Researcher: How does a small helical protein hold a surface where aromatic and aliphatic side chains, which favor burial, lie among charges that are costly to strip of water? The target is a tetratricopeptide repeat protein from Synechocystis, possibly just one domain, and the binder is a 90-residue minibinder.

Target sequence: MKDYKGAISDFSSAIVTNSQSAVAYNFRGLAKSYLGEHKSAIVDFSKAIAIESSDFAIYNSIGIAEHCLKQYIGAIGDYDKAIEINSQFAITYNRRGVAKHYLGDYKGAIADYNKALQVNPDYTEAKENKAVTESKIGRQWRFW

Starting binder: EEEEEEEEEEEEEKDKSFSEQFKAFLKFLEKLEDKHTSKKLKKKIKKLIKIVKKFPGSSDETLTQTIAVKFFEILVEEHLEELKEEEEEE

Structure prediction before any mutation:
């Protein structure tokens, strides 16, 4: 694992210089999320939203960080916000479906994969996730 | 010579006007490209670096959203497995 503490320090210095910039908080959040510092990334994304109007990309990024923390209910809520802002971004539907799958809501997950495929019919990952989740529906009913 | 100095000063002013946050993010992306990144992920990072460097006069908000969307795909690939991995472990 590579130590990127120097990169985070550089972002922190840029933020001090440009403290009104939602861009700086957004970028630091993205870097922290990539490095696995998901809780700290969410704090930075939240500051970006508080400084400027929210957009779907920030909510998507928050959802990813929450997903990595296995906070799937929170992730779904933030993906919901992203979809309210932009209902035509197929990746968000696919990610919300995966979060629902981990919560055991397999039918809800499949509905989201189908929505992702409606937006982008060539979305291979959504097709593959759909197939995996469908197999879980069969497994779930084995207790009959 | 004087033309060269003007070009260097213009580049410095453009770097400063591009602000410390964009410069810091570009520096971060270049570190990611360098050492521990899969070939597939390096390709995505290189494309994003080109976008950031080519700042074509877009507003900061437009460029920021483009960067975030592209980096979202990188985050998914780096940290989120598609469902196949979990099924294998079961």

Modeller: Every structure and outcome here is a computer prediction, not a measurement. The binder meets the target mainly through its first and third helices and the loop after the third.

Researcher: Is binding better after changing the binder's E to K at position 13, E to L at 20 and F to V at 72?

Modeller: Better, yes, by prediction, so this design becomes the current lead. In the first helix, K13 makes no lasting contact, and L20 trades a hydrogen bond to target T17 for nonpolar contact with A14. In the third, F72 reaches target N60, I64, F89, I91 and R95, whereas V72 meets only I64. A large ring seems unnecessary there, though no edit can be credited alone.

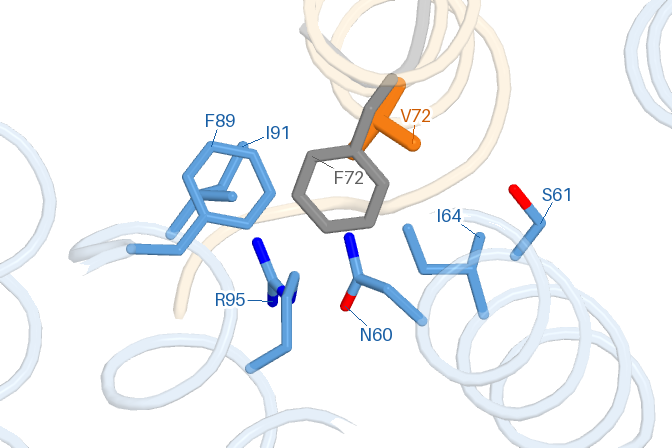
F to V at position 72 near target I64, F89 and R95, with the old side chain gray, the new orange and target residues blue. Each close-up shows one of several predicted models, with close polar atoms joined by dashes; the discussion ignores those that don't recur across predictions.

Researcher: Is a design with E to Q at 61, I to N at 74 and E to K at 86 worth synthesizing for tighter binding?

Modeller: No, it is predicted to bind far worse, and its placement is too uncertain to read contacts. In the current lead, binder E61 lies near the like-charged target E52, I74 rests against target Y34, and E86 forms a salt bridge with target K136. Making 74 polar and reversing the charge at 86 could both hurt.

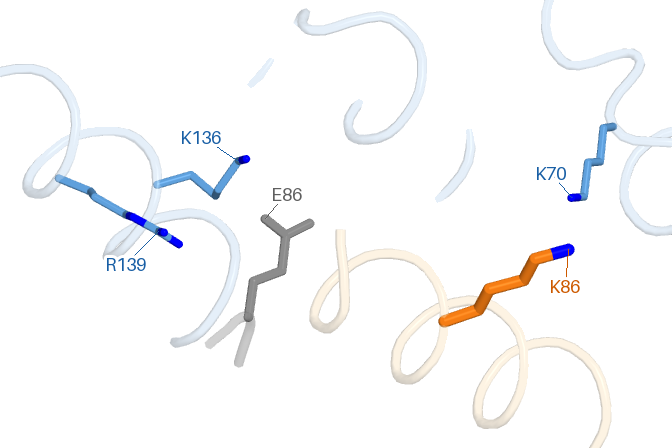
E to K at position 86, laid onto the earlier pose, with target K70, K136 and R139.

Researcher: Briefly, how do L to F at 32, I to L at 74 and E to Q at 82 change binding?

Modeller: They erode predicted binding severely, leaving no reliable pose. Binder L32 and I74 normally flank target Y34, where new shapes may fit poorly. Loop residue E82 pairs with target R95, a salt bridge that neutral glutamine cannot make.

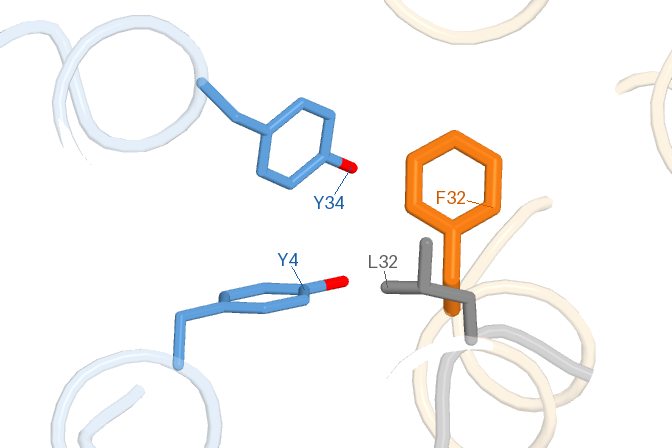
L to F at position 32, with target Y4 and Y34.

Researcher: Is binding better after Q to E at 65, E to P at 86 and E to I at 87?

Modeller: Not better; the prediction is about unchanged, so the current lead stays. Binder E65 still touches target F56 but swaps a hydrogen bond to D55 for a like-charge approach. P86 gives up the bridge to target K136, which suggests that bridge is dispensable, and I87 finds no partner.

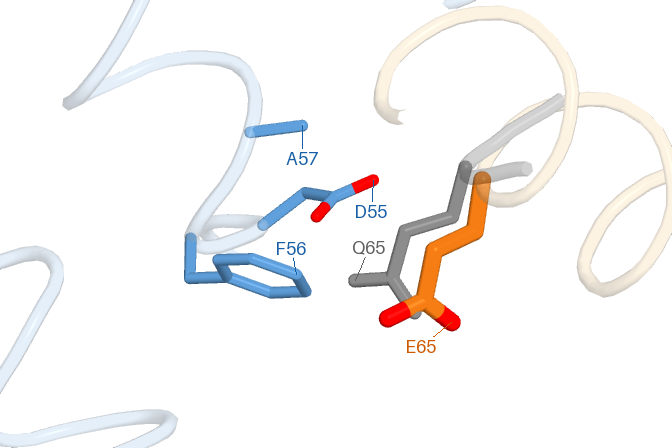
Q to E at position 65, with target D55, F56 and A57.

Researcher: Is F to M at 28 with K to P at 84 worth making?

Modeller: No, it is expected to bind worse. Binder F28, in the first helix, sits among target Y4, A7, F11, A31 and Y34, and methionine loses F11 and Y34. Position 84 only brushes the target either way. I suspect the missing ring, although proline could also distort the loop.

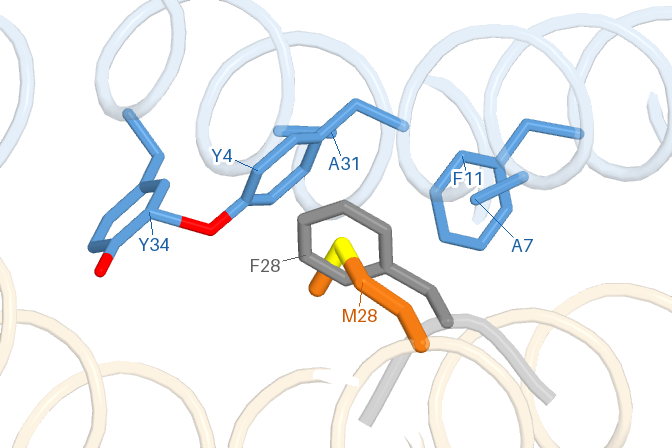
F to M at position 28, with target Y4, F11 and Y34.

Researcher: What do E to F at 73, L to Q at 80 and L to Q at 83 do to binding?

Modeller: They erode it greatly in the prediction. Binder position 73 keeps touching target I91, but Q80 loses H67 and C68 and only grazes R95. Binder L83 nestles among target V98, H101, Y102, N129 and V132, while Q83 makes no lasting contact. A polar amide probably suits that largely nonpolar patch poorly.

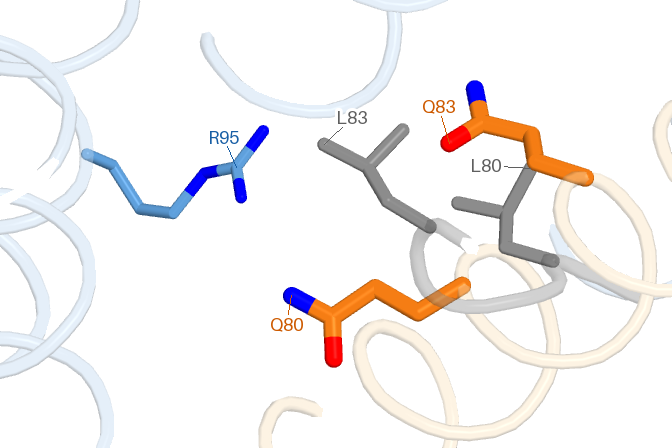
L to Q at positions 83 and 80, with the old binder laid onto the new pose, near target R95.

Researcher: Is binding better after Q to A at 21 and V to T at 69?

Modeller: Better, yes, as modelled, and this becomes the current lead. Binder A21 keeps target V23 and A24 but loses F27 and a hydrogen bond to S21, which binder S17 now supplies. In the third helix, T69 keeps target F89 and releases F56. A smaller residue at 21 may seat the first helix more comfortably, but the edits are not separated.

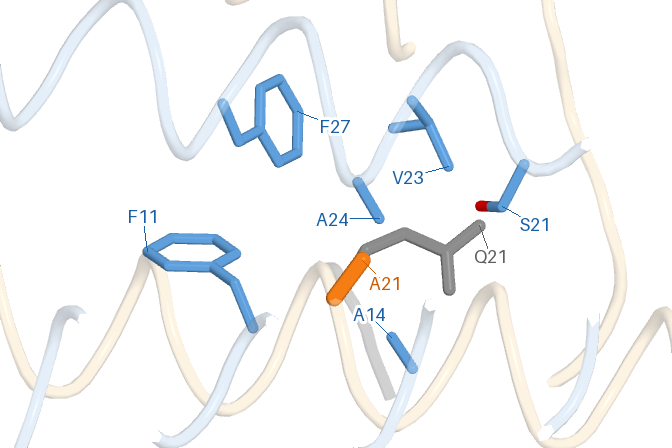
Q to A at position 21, with target S21, V23, A24 and F27.

Researcher: Does L to V at 32 with L to E at 83 merit synthesis?

Modeller: No, predicted binding is worse. Binder V32 retains target Y4 and Y34. E83 abandons the leucine's patch and hydrogen-bonds to target H67, while binder V72 and I74 also lose contacts. The cost of burying a carboxylate makes 83 the likelier cause.

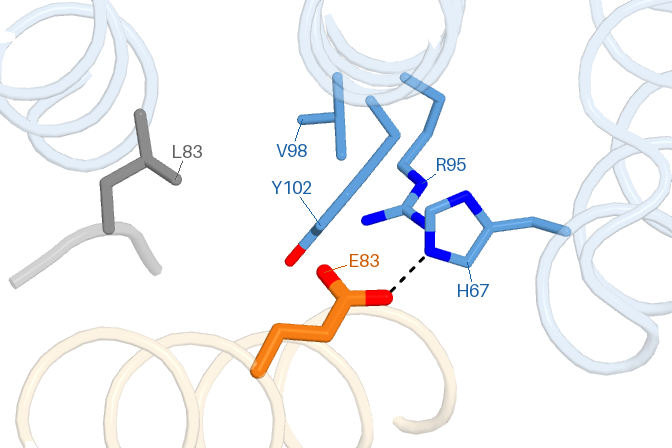
L to E at position 83, with the old binder laid onto the new pose, near target H67, V98 and Y102.

Researcher: How do L to I at 29, K to A at 31 and H to L at 79 affect binding?

Modeller: They leave predicted binding about as is, and none is kept. Binder position 29 stays off the target, and A31 loses target Y4. At the end of the third helix, L79 keeps target C68 but drops the histidine's hydrogen bonds to the backbone of S33 and Y34. Those bonds may barely repay the cost of shedding water.

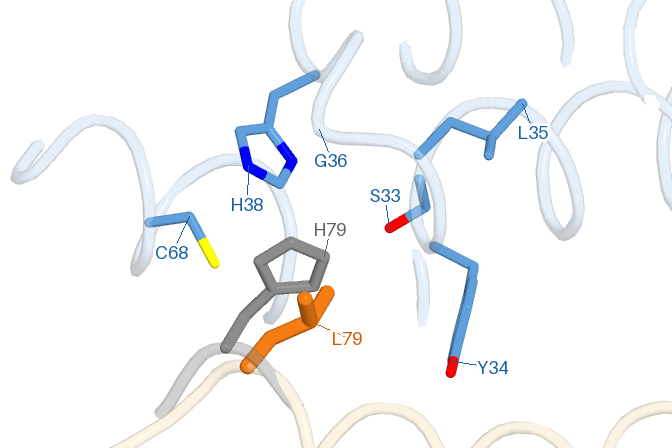
H to L at position 79, with target S33, Y34, H38 and C68.

Researcher: Is binding better after E to Q at 9, F to L at 18 and L to A at 80?

Modeller: Better, yes, according to the prediction, making this the current lead. Binder Q9 stays clear of the target, and L18 touches target V23 as the phenylalanine does. A80 keeps target R95 but loses I64, H67 and C68, and binder S17 loses its bond to target S21. These contacts do not explain the gain.

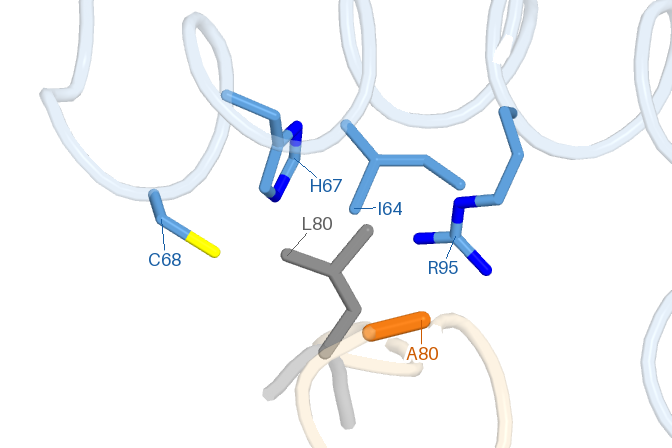
L to A at position 80, with target I64, H67, C68 and R95.

Researcher: Is L to V at 32 with E to Q at 78 worth synthesizing?

Modeller: Probably not; predicted binding looks unchanged. Both binder positions still touch target Y34, and V32 keeps Y4 too. Valine thus seems tolerated, which strengthens the case against E83 in the earlier pairing.

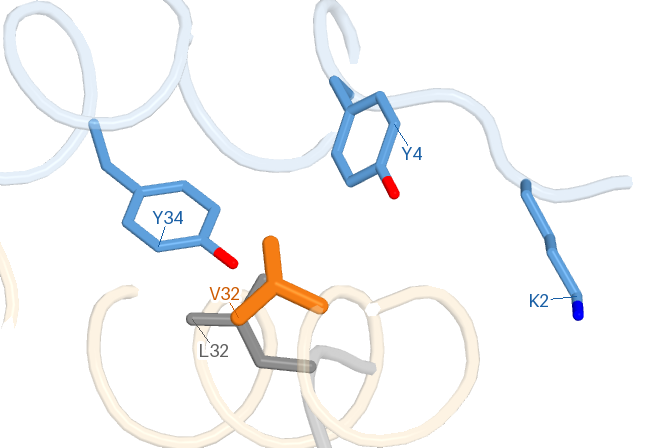
L to V at position 32, with target K2, Y4 and Y34.

Researcher: What follows from F to I at 25, L to I at 26 and L to E at 83?

Modeller: They sharply erode modelled binding. In the first helix, I25 keeps target F11 and F27 but loses L30, while position 26 remains out of contact. Binder E83 hydrogen-bonds to target Y102, apparently a poor substitute for the leucine's buried surface.

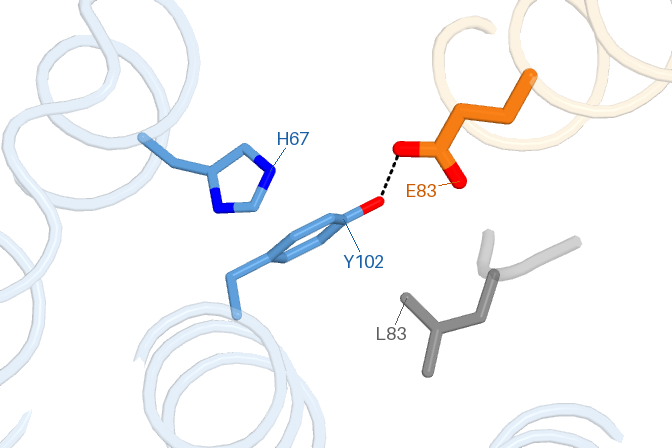
L to E at position 83, with the old binder laid onto the new pose, near target H67 and Y102.

Researcher: Is binding better after A to G at 24 and K to H at 35?

Modeller: Not better; it is computed to be about the same. Binder A24 lies against target D10 and F11, which glycine only skims. Position 35 is peripheral before and after. New contacts, including a hydrogen bond from binder H36 to target Y34, may offset the lost methyl group.

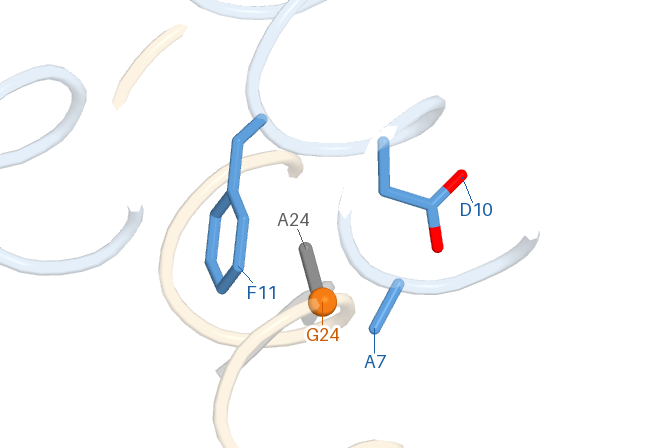
A to G at position 24, with target A7, D10 and F11.

Researcher: Is it worth making F to I at 25, F to M at 71 and L to E at 83?

Modeller: No, it is predicted to bind far worse. Binder M71 preserves the ring's contacts with target L30 and Y34, but I25 again loses L30, and E83 leaves its patch for target H67. Both designs with I25 and E83 fall further than the earlier one with V32 and E83, hinting that F25 matters too.

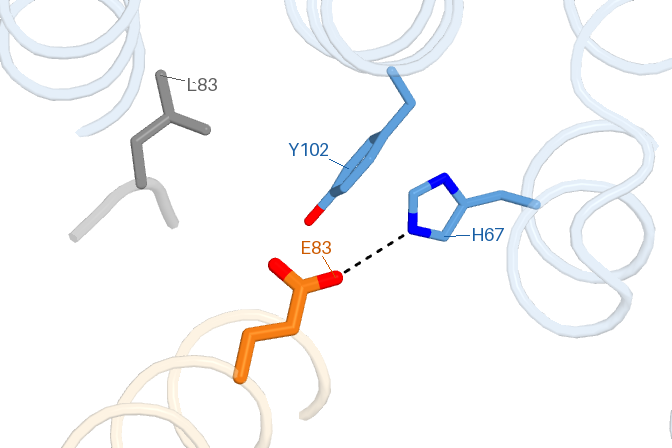
L to E at position 83, with the old binder laid onto the new pose, beside target H67 and Y102.

Researcher: How do A to G at 24, L to T at 75 and H to L at 79 change binding?

Modeller: They leave it roughly as is in the prediction. Binder G24 again only skims the target, T75 loosens the leucine's hold on target S33, Y34 and I64, and L79 forfeits the backbone hydrogen bonds. The first helix gains contacts with target A7, D10 and A14, perhaps compensating.

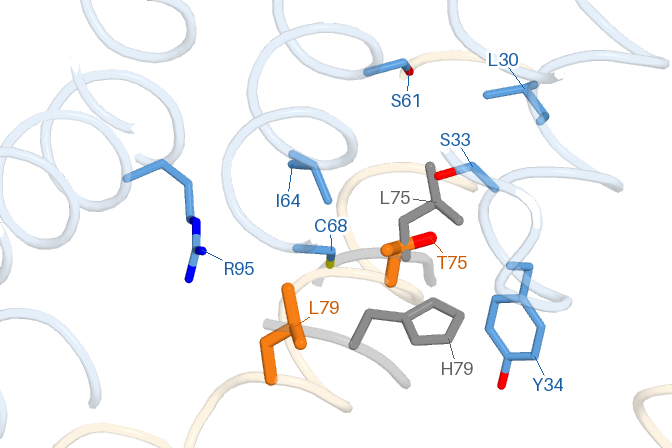
H to L at position 79 and L to T at 75, with target S33, Y34, I64 and C68.

Researcher: Is binding better after F to W at 71, E to F at 82 and L to R at 83?

Modeller: No, it is predicted to be worse. Binder W71 keeps target L30 and Y34 and adds a hydrogen bond to the L30 backbone. F82 gives up the salt bridge to target R95 and takes over the patch vacated by L83, while R83 pairs with target E128. Refilling the patch from a neighboring position apparently fails to recover what the original loop offers.

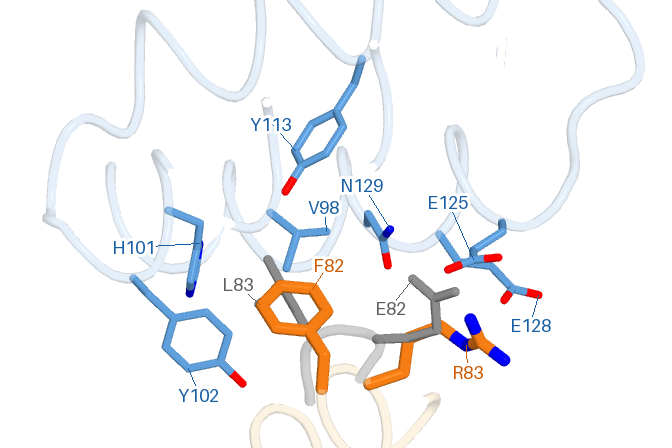
E to F at position 82 and L to R at 83, with target V98, Y102, E128 and N129.

Researcher: Is a design with K to M at 16, L to M at 20 and F to H at 28 worth synthesizing?

Modeller: No, expected binding is far worse. Binder M16 loses target T17, and M20 loses S13 and A14. Of the nonpolar cluster around binder F28, the more polar histidine retains only target A7. Binder S17 also loses its contacts, suggesting that this stretch of the first helix comes loose.

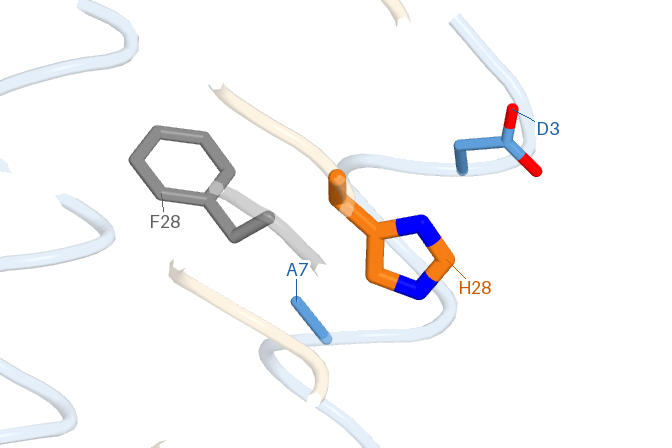
F to H at position 28, with the old binder laid onto the new pose, near target D3 and A7.

Researcher: Which design is best overall?

Modeller: The current lead, with a confidently modelled interface and predicted binding far better than the start. It carries E to Q at 9, E to K at 13, F to L at 18, E to L at 20, Q to A at 21, V to T at 69, F to V at 72 and L to A at 80.

Final binder: EEEEEEEEQEEEKKDKSLSLAFKAFLKFLEKLEDKHTSKKLKKKIKKLIKIVKKFPGSSDETLTQTIATKFVEILVEEHAEELKEEEEEE

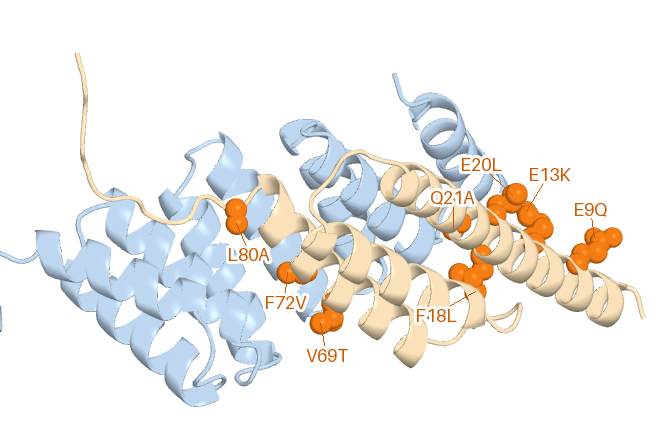
The final complex, with the target pale blue, the binder pale orange and side chains that differ from the start as orange spheres.

Researcher: What does this target want from a binder?

Modeller: The predictions favor nonpolar anchors at both ends of the site, though grouped edits make each assignment an inference. At one end, binder F25 covers target F11, F27 and L30, and F28 sits among Y4, A31 and Y34. At the other, binder L83 fills the patch around target V98, Y102 and V132, with E82 pairing with target R95.

Between them, the predictions favor keeping binder I74 against target Y34 and accept small side chains at 21, 72 and 80. Binder positions 24, 75 and 79 look forgiving. They disfavor polar or charged residues at 83, replacing the phenylalanines at 25 and 28, and removing the charge at 82. Here a new hydrogen bond or salt bridge does not appear to repay a displaced nonpolar anchor.